User: What surface of the flagellar secretion chaperone FliS, from Betaproteobacteria, does this antibody Fv cover?

Target: MFTTTLQPIEQYRQVGTATAVSQADPHRLVSLLFDGAIAAVLQARHAVLTGDIATKAAMVSKAMRIIDEGLKASLESRGDPALEENLRSLYEHMVSRLFIANLHNSEVPLTEVARLLGDLRSAWAQIAPKQEAAHADLHA

Starting design: VH: QVQLVQSGAEVKKPGASVKVSCKAFGYTFTEYFTHWVRQAPGQGLEWVGWILPLIDLQNYAQKFQGRVTMTRDTSISTAYMELSRLRSDDTAVYYCARSLNYDDPFDIWGQGTMVTVSS VL: DIQMTQSPSSVSASVGDRVTIACRASESIGNNLNWYQQRPGKAPQLLIYAASNLQSGVPSRFSGSGSGTDFTLTINSLQPEDFATYYCQQYDLYQLTFGGGTKLEIK

Predicted complex (target, then binder):
Amino acid sequence: MFTTTLQPIEQYRQVGTATAVSQADPHRLVSLLFDGAIAAVLQARHAVLTGDIATKAAMVSKAMRIIDEGLKASLESRGDPALEENLRSLYEHMVSRLFIANLHNSEVPLTEVARLLGDLRSAWAQIAPKQEAAHADLHA
Amino acid sequence: QVQLVQSGAEVKKPGASVKVSCKAFGYTFTEYFTHWVRQAPGQGLEWVGWILPLIDLQNYAQKFQGRVTMTRDTSISTAYMELSRLRSDDTAVYYCARSLNYDDPFDIWGQGTMVTVSS
Amino acid sequence: DIQMTQSPSSVSASVGDRVTIACRASESIGNNLNWYQQRPGKAPQLLIYAASNLQSGVPSRFSGSGSGTDFTLTINSLQPEDFATYYCQQYDLYQLTFGGGTKLEIK
């Protein structure tokens, strides 16, 4: 079920009869988890390259948490259990690479994870419901 | 109406702290990045950092690491920037701005908050 | 950190002139570059995003070009309202930086 990323939204609902009026877009919430994970990985990579061990450790831990507790928990079957299992395995691979990057103070696995997250974020954007204005076009 | 409304001007002494607020209207605050940008009198724009309110994630420019703290109160759609150990060269207009995605431009800006640091 | 260098720092021009403002990144940033216009006493406003895309409501006399490290903002046939300061800005989620600005003054 895609329910874990939806629970905070449901806690903020105020509309009794217009159930969808103020509901946050579940697809958008997953997009923000990708963005957050990418940002944390890039901050960790910068910290490795500048010798900032404390920031690197903090940002790796944050990235691992976003992937494990957000993205992995948000997986749901869409009638293709093999796809869901493949994505879960990919997220687990990313977490393992982040652990290795942290252990060895290495930017190479961080670059790999950032690329993989970027690819997934891009694919996720392509299956989004159409909107009249996406990013800068929201003001047109 | 989509807009960002900031708190009023502040006058502070060196060594003090200042906290500027930025309230969002007309959009779902937690689903956008909120950035802070400052501009000293007669100078250019300087990015201070961003906050992603949904997951309480911050990212600060290296120059401000250790002196800036960005927070939010999602119940009132408000972001905050606190700058500590103020110096006279922190005198600037402080803007908040939003972006939709991590690679999107700043499409809506607040009106700015003048912070003056003088002895 | 990616440094952004704008040139020139100021330019004097007349209404009707064509003006070109340059922005150079210290490393390749693809097309991850925005241009902002700031009129005196006002907050900046988005002008161009992703190097070459005009924001809604921006007149077609503005154009952006470039990729990698070298970017250009061009204003064809200057109007009185175009006298302002222009900033380029690179973006990624980690560190965002602005160029130093180019002040466009009336001659």

Model: It covers a mostly helical face, running from Ala24 and Arg28 through Leu32, Asp35 and Ala39 to His46, with Lys62, Ile66 and Arg121 alongside. All structures and binding outcomes here are computed, not measured. Binder residues carry H: for the heavy chain or L: for the light, target residues have no prefix, and numbering is sequential along each chain.

User: Round one is H:Leu100Ala in CDR-H3. The leucine rests against Arg28 and His135, with a backbone hydrogen bond to Arg28. Is the variant a poorer binder than the start?

Model: No, it is predicted to be a better binder and becomes the running best. Alanine keeps the hydrogen bond and gives up the packing, which suggests that the backbone matters here and a large side chain gets in the way.

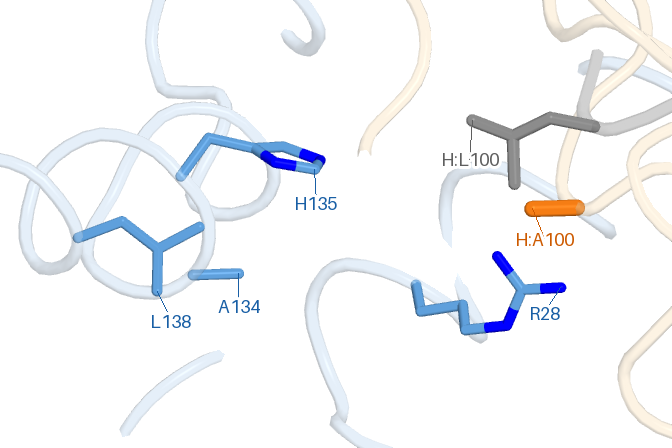
H:Leu100Ala is shown with the old side chain gray, the new one orange, and target residues Arg28, Ala134, His135 and Leu138 blue. Each close-up shows one of several predicted models, with close polar atoms joined by dashes; the discussion ignores those that don't recur across predictions.

User: In CDR-H1, H:Glu31 touches Ala24, hydrogen-bonds to its backbone and makes a backbone hydrogen bond to Arg28. How does H:Glu31Pro fare against the running best?

Model: It fares far worse in the prediction and is dropped. No reliable placement emerges, so its contacts are unknown. Proline lacks both the carboxylate and the backbone NH, and its ring may distort the loop.

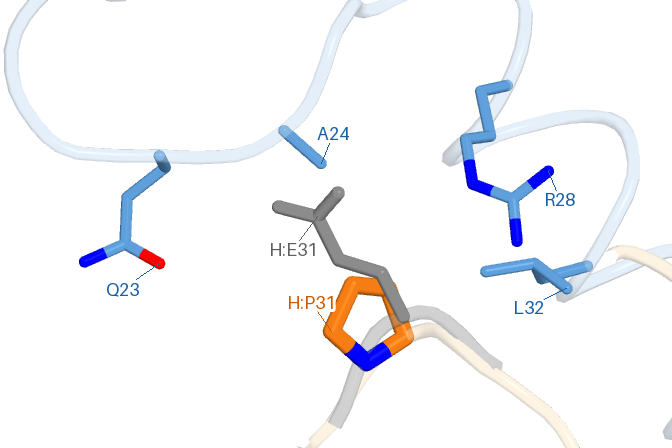
H:Glu31Pro is laid onto the earlier design's pose, beside Gln23, Ala24, Arg28 and Leu32.

User: L:Gln55 in CDR-L2 has no stable target contact. Would you expect L:Gln55His to destabilise the complex?

Model: No, predicted stability stays about the same, and the edit is not kept. Histidine also makes no lasting contact. L:Leu93 loses its contact with Asp35, apparently at little cost.

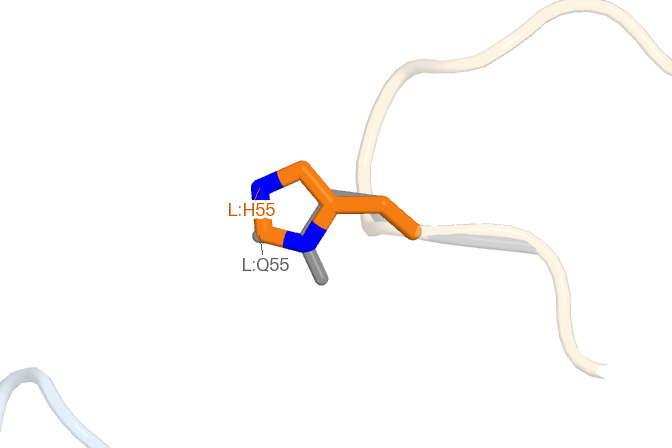
L:Gln55His is shown with the old binder laid onto the new pose and no target residue near enough to draw.

User: H:Ile55 in CDR-H2 sits against Ile66 and has a backbone hydrogen bond to Lys62. After H:Ile55Val, does binding go down?

Model: No, predicted binding goes up, and the edit is carried forward. Valine keeps both interactions. H:Leu57 gains Ala40 and leaves Lys62, while H:Leu54 loses Leu29 and L:Leu93 loses Asp35. Removing one carbon may let the loop settle more comfortably against the helices.

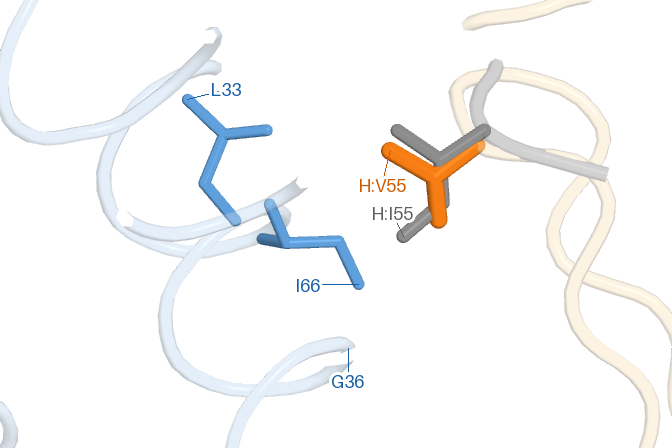
H:Ile55Val appears with Leu33, Gly36 and Ile66.

User: Next is H:Leu52Thr + L:Tyr49Phe + L:Tyr94Trp. H:Leu52 in CDR-H2 grazes Leu32 and Gly36, and framework L:Tyr49 has no persistent contact. L:Tyr94 in CDR-L3 lies against Leu42 and Gln43 and hydrogen-bonds to their backbones. Does the variant lose affinity?

Model: Yes, a great deal of predicted affinity is lost, so the running best stands. The model finds no dependable pose. Losing the hydroxyl of L:Tyr94 could contribute, but the three edits cannot be separated.

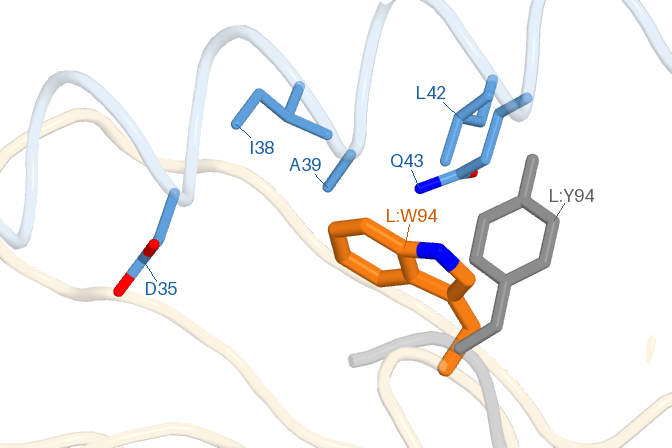
L:Tyr94Trp appears with Asp35, Ile38, Ala39, Leu42 and Gln43.

User: L:Leu96 in CDR-L3 makes no consistent contact. Should L:Leu96Tyr bind worse than the running best?

Model: No, it is expected to bind better, and it is kept. The tyrosine has no consistent contact either, but the binder shifts: L:Tyr94 takes over Ile38 and Ala39 from L:Leu93 and also meets Asp35. The benefit is probably indirect, through the positioning of the loop.

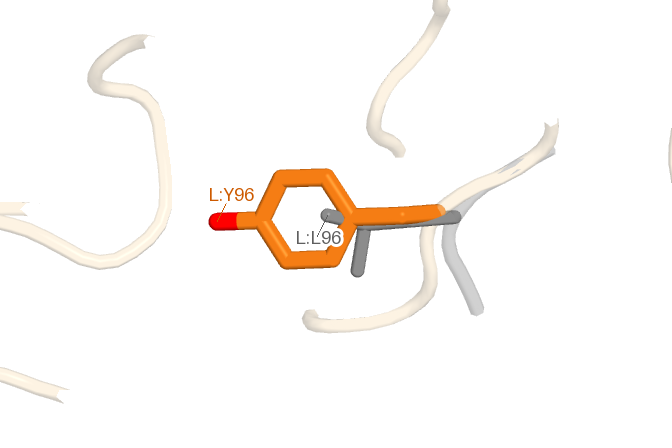
L:Leu96Tyr is shown with the old binder laid onto the new pose and no target residue within drawing range.

User: H:Gln58 in CDR-H2 has a backbone hydrogen bond to Gln43. In CDR-H3, H:Tyr102 leans on Asp35 and H:Asp104 brushes His135. Is H:Gln58Thr + H:Tyr102Leu + H:Asp104Ser a poorer binder?

Model: No, it is modelled as roughly equivalent and is not adopted. Threonine retains the backbone bond, serine has no stable contact, and leucine meets Asp35, Ile38 and Ala39, with a backbone bond to Asp35. In the shifted pose H:Asn101 also engages Asp35, but L:Tyr94 exchanges those three target residues for Gln43. Gains and losses may cancel.

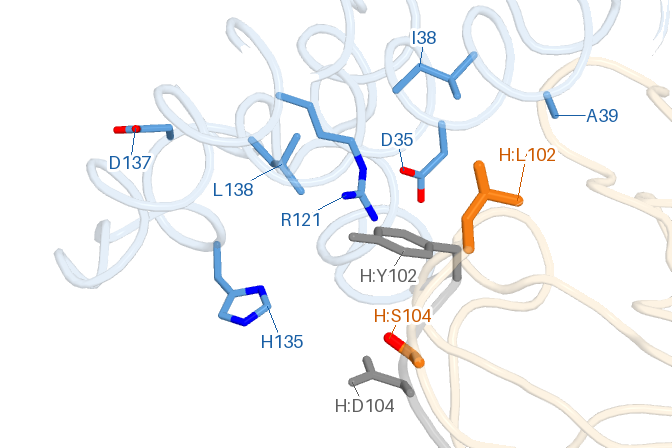
H:Tyr102Leu + H:Asp104Ser is shown with target residues including Asp35, Ile38, Ala39 and His135.

User: H:Ala100 makes just its backbone bond to Arg28. Would you expect H:Ala100Val to destabilise the complex?

Model: Yes, the complex is predicted to be less stable, so alanine stays. The bond survives, but the pose moves. H:Phe33 loses Leu32 and L:Tyr94 loses its packing against Asp35, while H:Glu31 gains Leu32 and H:Asp107 gains Leu138. With alanine ahead of both leucine and valine, this position seems to prefer little bulk.

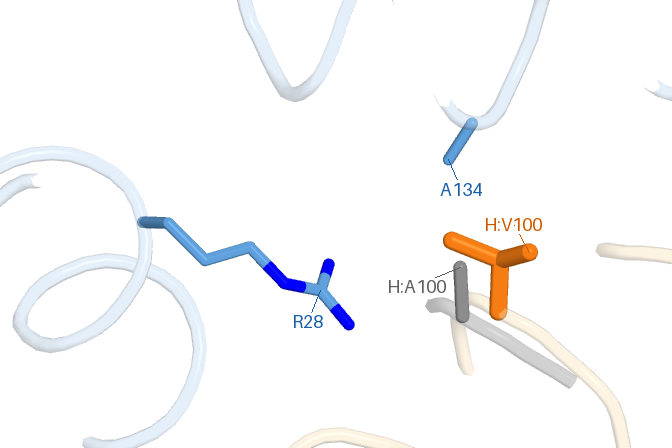
H:Ala100Val appears with Arg28 and Ala134.

User: H:Leu54 in CDR-H2 nestles against Tyr12, Leu29 and Leu32. Does binding go down after H:Leu54Ile?

Model: No, computed binding stays about level, and leucine remains. Isoleucine only skims Leu29, so the contacts do not explain why the change is tolerated.

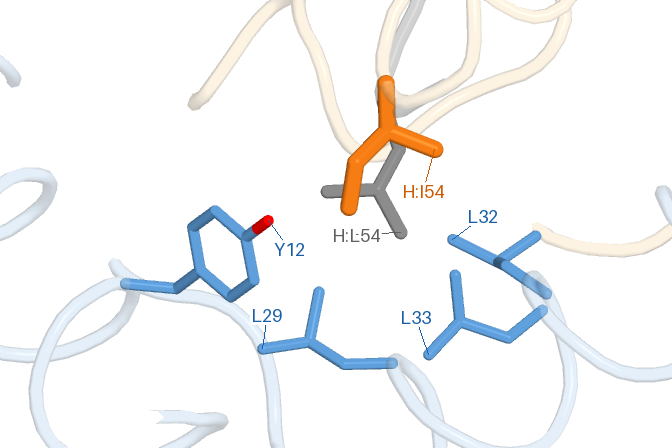
H:Leu54Ile appears with Tyr12, Leu29, Leu32 and Leu33.

User: H:Asp103 in CDR-H3 has no settled contact at this stage. Does H:Asp103Tyr lose affinity?

Model: Yes, predicted affinity is lost, and the edit is dropped. Tyrosine just reaches Arg121, the binder moves, and H:Asp104 gains a hydrogen bond to His135. A negative charge may suit the surroundings of Arg121 better than a bulky neutral ring.

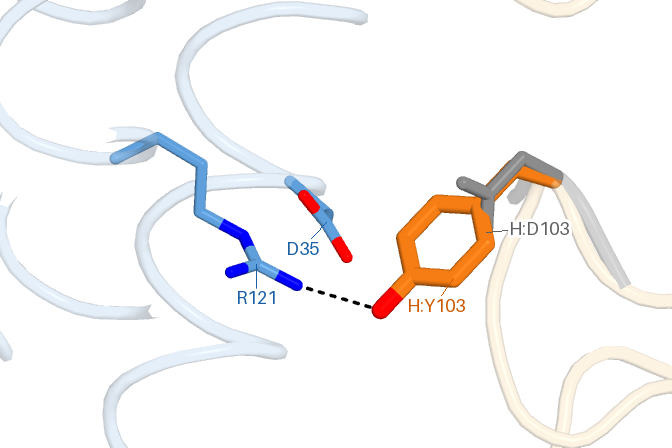
H:Asp103Tyr is shown near Asp35 and Arg121, with the old binder laid onto the new pose.

User: This round is H:Thr30Arg + H:Asn101Glu + L:Tyr49Val. H:Thr30 in CDR-H1 grazes Gly16 and Leu32, H:Asn101 in CDR-H3 lightly touches Arg28, Asp35 and Arg121, and L:Tyr49 has no lasting contact. Should the variant bind worse?

Model: No, it is expected to bind better, and all three edits join the running best. H:Glu101 lies against Arg28 and Ser31 and forms a salt bridge with Arg121. As the pose adjusts, H:Tyr32 meets Arg28 and H:Tyr102 gains a backbone bond to Asp35. Neither H:Arg30 nor L:Val49 holds a contact. An acid near two arginines is plausible chemistry, but this round isolates none of the edits.

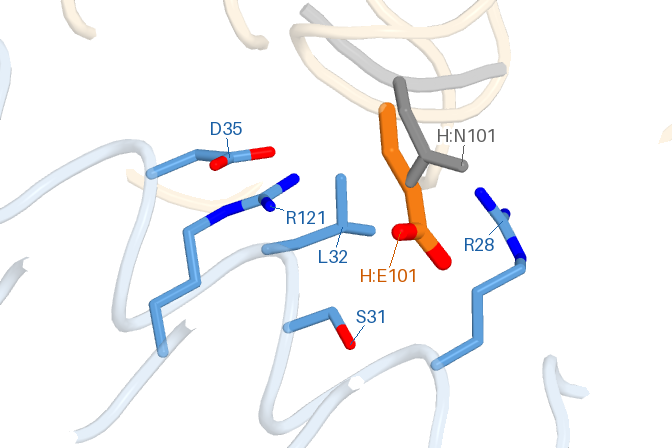
H:Asn101Glu appears with Arg28, Ser31, Leu32, Asp35 and Arg121.

User: H:Tyr102 now has that backbone bond, and H:Asp103 forms a salt bridge with Arg121. L:Tyr94 covers Asp35, Ile38 and Ala39 and hydrogen-bonds to Asp35. Is H:Tyr102Ala + H:Asp103Thr + L:Tyr94Trp a poorer binder?

Model: Yes, it is predicted to be poorer and is set aside. Alanine scarcely reaches Asp35, threonine loses the salt bridge, and tryptophan adds Leu42 but lacks the hydrogen bond. The altered pose also loosens H:Phe33 from Asp35, H:Leu57 from Ala39 and H:Glu101 from Arg28. The lost polar interactions may outweigh the added packing, though no single edit can be blamed.

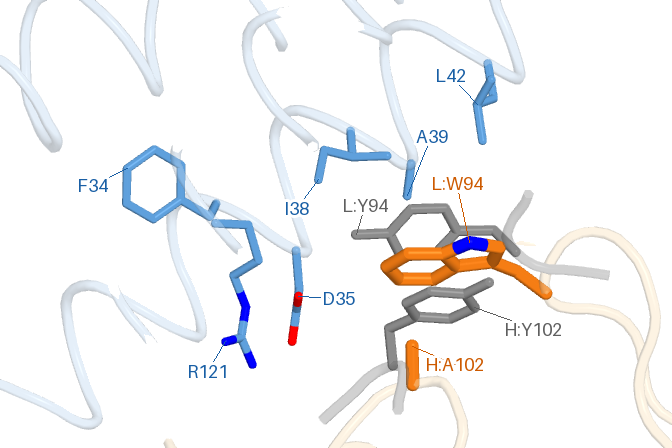
L:Tyr94Trp + H:Tyr102Ala is shown with target residues including Asp35, Ile38, Ala39 and Leu42.

User: H:Glu101 touches Arg28 and Ser31 and pairs with Arg121. How does H:Glu101His fare?

Model: It fares worse in the prediction, so glutamate stays. Histidine only brushes Arg28 and Asp35. H:Tyr102 gains packing against Asp35 and Arg121, but both it and L:Tyr94 lose their hydrogen bonds to Asp35. The ring may fit poorly and disturb these neighbouring bonds.

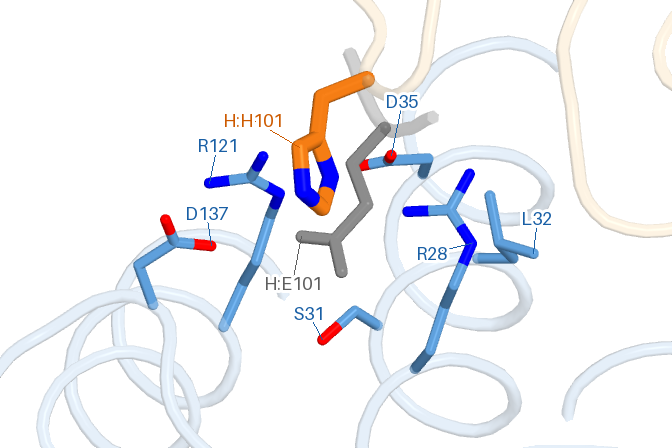
H:Glu101His is shown with target residues including Arg28, Ser31, Asp35 and Arg121.

User: H:Leu57 in CDR-H2 covers Gly36, Ala39, Ala40 and Met59. Would you expect H:Leu57Ser to destabilise the complex?

Model: Yes, the modelled complex is greatly destabilised, and leucine is retained. Serine touches only Gly36, hydrogen-bonding to its backbone. The binder shifts, H:Val55 loses its bond to Lys62, and H:Tyr32 and H:Glu101 lose their packing against Arg28. New contacts, including a salt bridge from H:Glu101 to Arg28, do not compensate. The target's small glycine and alanines probably leave a nonpolar hollow that leucine fills and serine cannot.

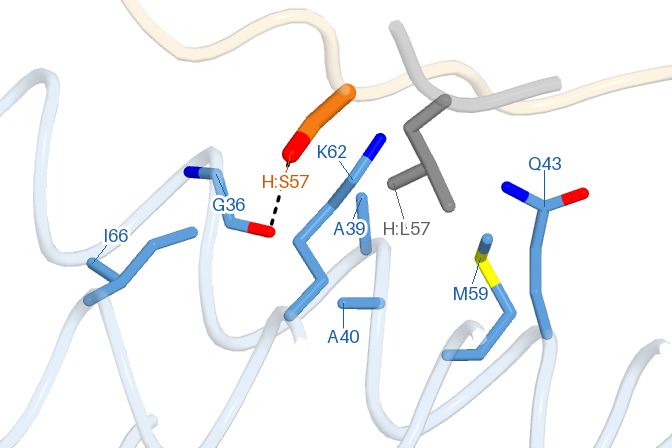
H:Leu57Ser is shown with target residues including Gly36, Ala39, Ala40 and Met59.

User: Returning to H:Glu101, with its contacts to Arg28, Ser31 and Arg121, does binding go down after H:Glu101Thr?

Model: No, predicted binding stays about level, and the running best is unchanged. Threonine keeps only the packing against Arg28. The salt bridge therefore seems dispensable, and histidine's penalty more likely reflects shape than lost charge.

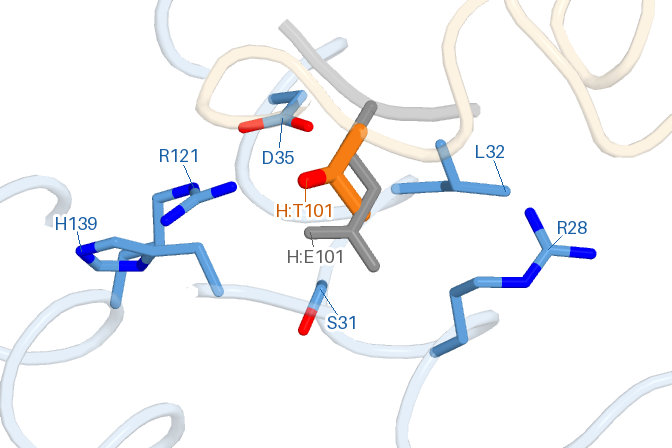
H:Glu101Thr is shown with target residues including Arg28, Ser31, Asp35 and Arg121.

User: In CDR-H2, H:Leu54 now rests on Leu32 and H:Asn59 grazes Gln43, while L:Leu93 in CDR-L3 meets Leu42. Does H:Leu54Trp + H:Asn59Val + L:Leu93Phe lose affinity?

Model: Yes, predicted affinity falls sharply, and the edits are dropped. Tryptophan spans Leu29, Leu32 and Leu33, valine skims Ala39 and Gln43, and phenylalanine holds no contact. In the shifted pose, H:Glu101 leaves Arg28 and Ser31 and approaches the like-charged Asp35, while H:Tyr102 trades its backbone bond to Asp35 for packing. Added bulk may push the interface out of register, but the cause cannot be assigned to one edit.

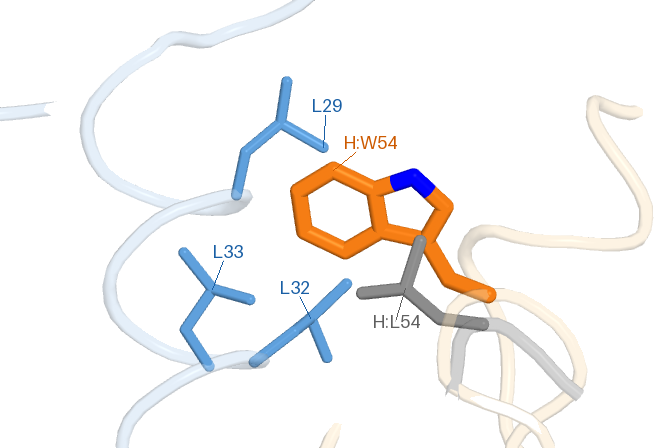
H:Leu54Trp appears with Leu29, Leu32 and Leu33.

User: Which design ranks best overall?

Model: It is the one carrying H:Thr30Arg + H:Ile55Val + H:Leu100Ala + H:Asn101Glu + L:Tyr49Val + L:Leu96Tyr. It is predicted to bind far better than the start, with a confidently modelled interface.

Final design: VH: QVQLVQSGAEVKKPGASVKVSCKAFGYTFREYFTHWVRQAPGQGLEWVGWILPLVDLQNYAQKFQGRVTMTRDTSISTAYMELSRLRSDDTAVYYCARSAEYDDPFDIWGQGTMVTVSS VL: DIQMTQSPSSVSASVGDRVTIACRASESIGNNLNWYQQRPGKAPQLLIVAASNLQSGVPSRFSGSGSGTDFTLTINSLQPEDFATYYCQQYDLYQYTFGGGTKLEIK

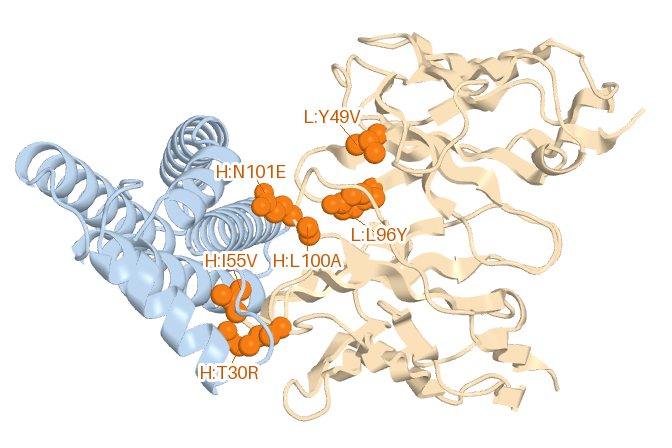
The final complex has the target pale blue and the binder pale orange, with side chains that differ from the start as orange spheres.

User: What does this target want from a binder?

Model: The predictions favor a nonpolar CDR-H2, above all H:Leu57 over Gly36, Ala39, Ala40 and Met59. Beside it belong a compact H:Val55 against Ile66 and leucine or isoleucine at H:54, while backbone bonds reach Lys62 and Gln43. Aromatic residues line the main helix: H:Tyr32, H:Phe33, H:Trp50 and L:Tyr94, which hydrogen-bonds to Asp35. Tyrosine at L:96 appears to help indirectly.

Around Arg28 and Arg121, they favor a small alanine at H:100, glutamate or threonine at H:101, and aspartate over tyrosine at H:103. They disfavor proline at H:31, a small polar residue at H:57, more bulk at H:100 and histidine at H:101. Tryptophan at H:54 or L:94 also calls for caution, although each appears only alongside other edits.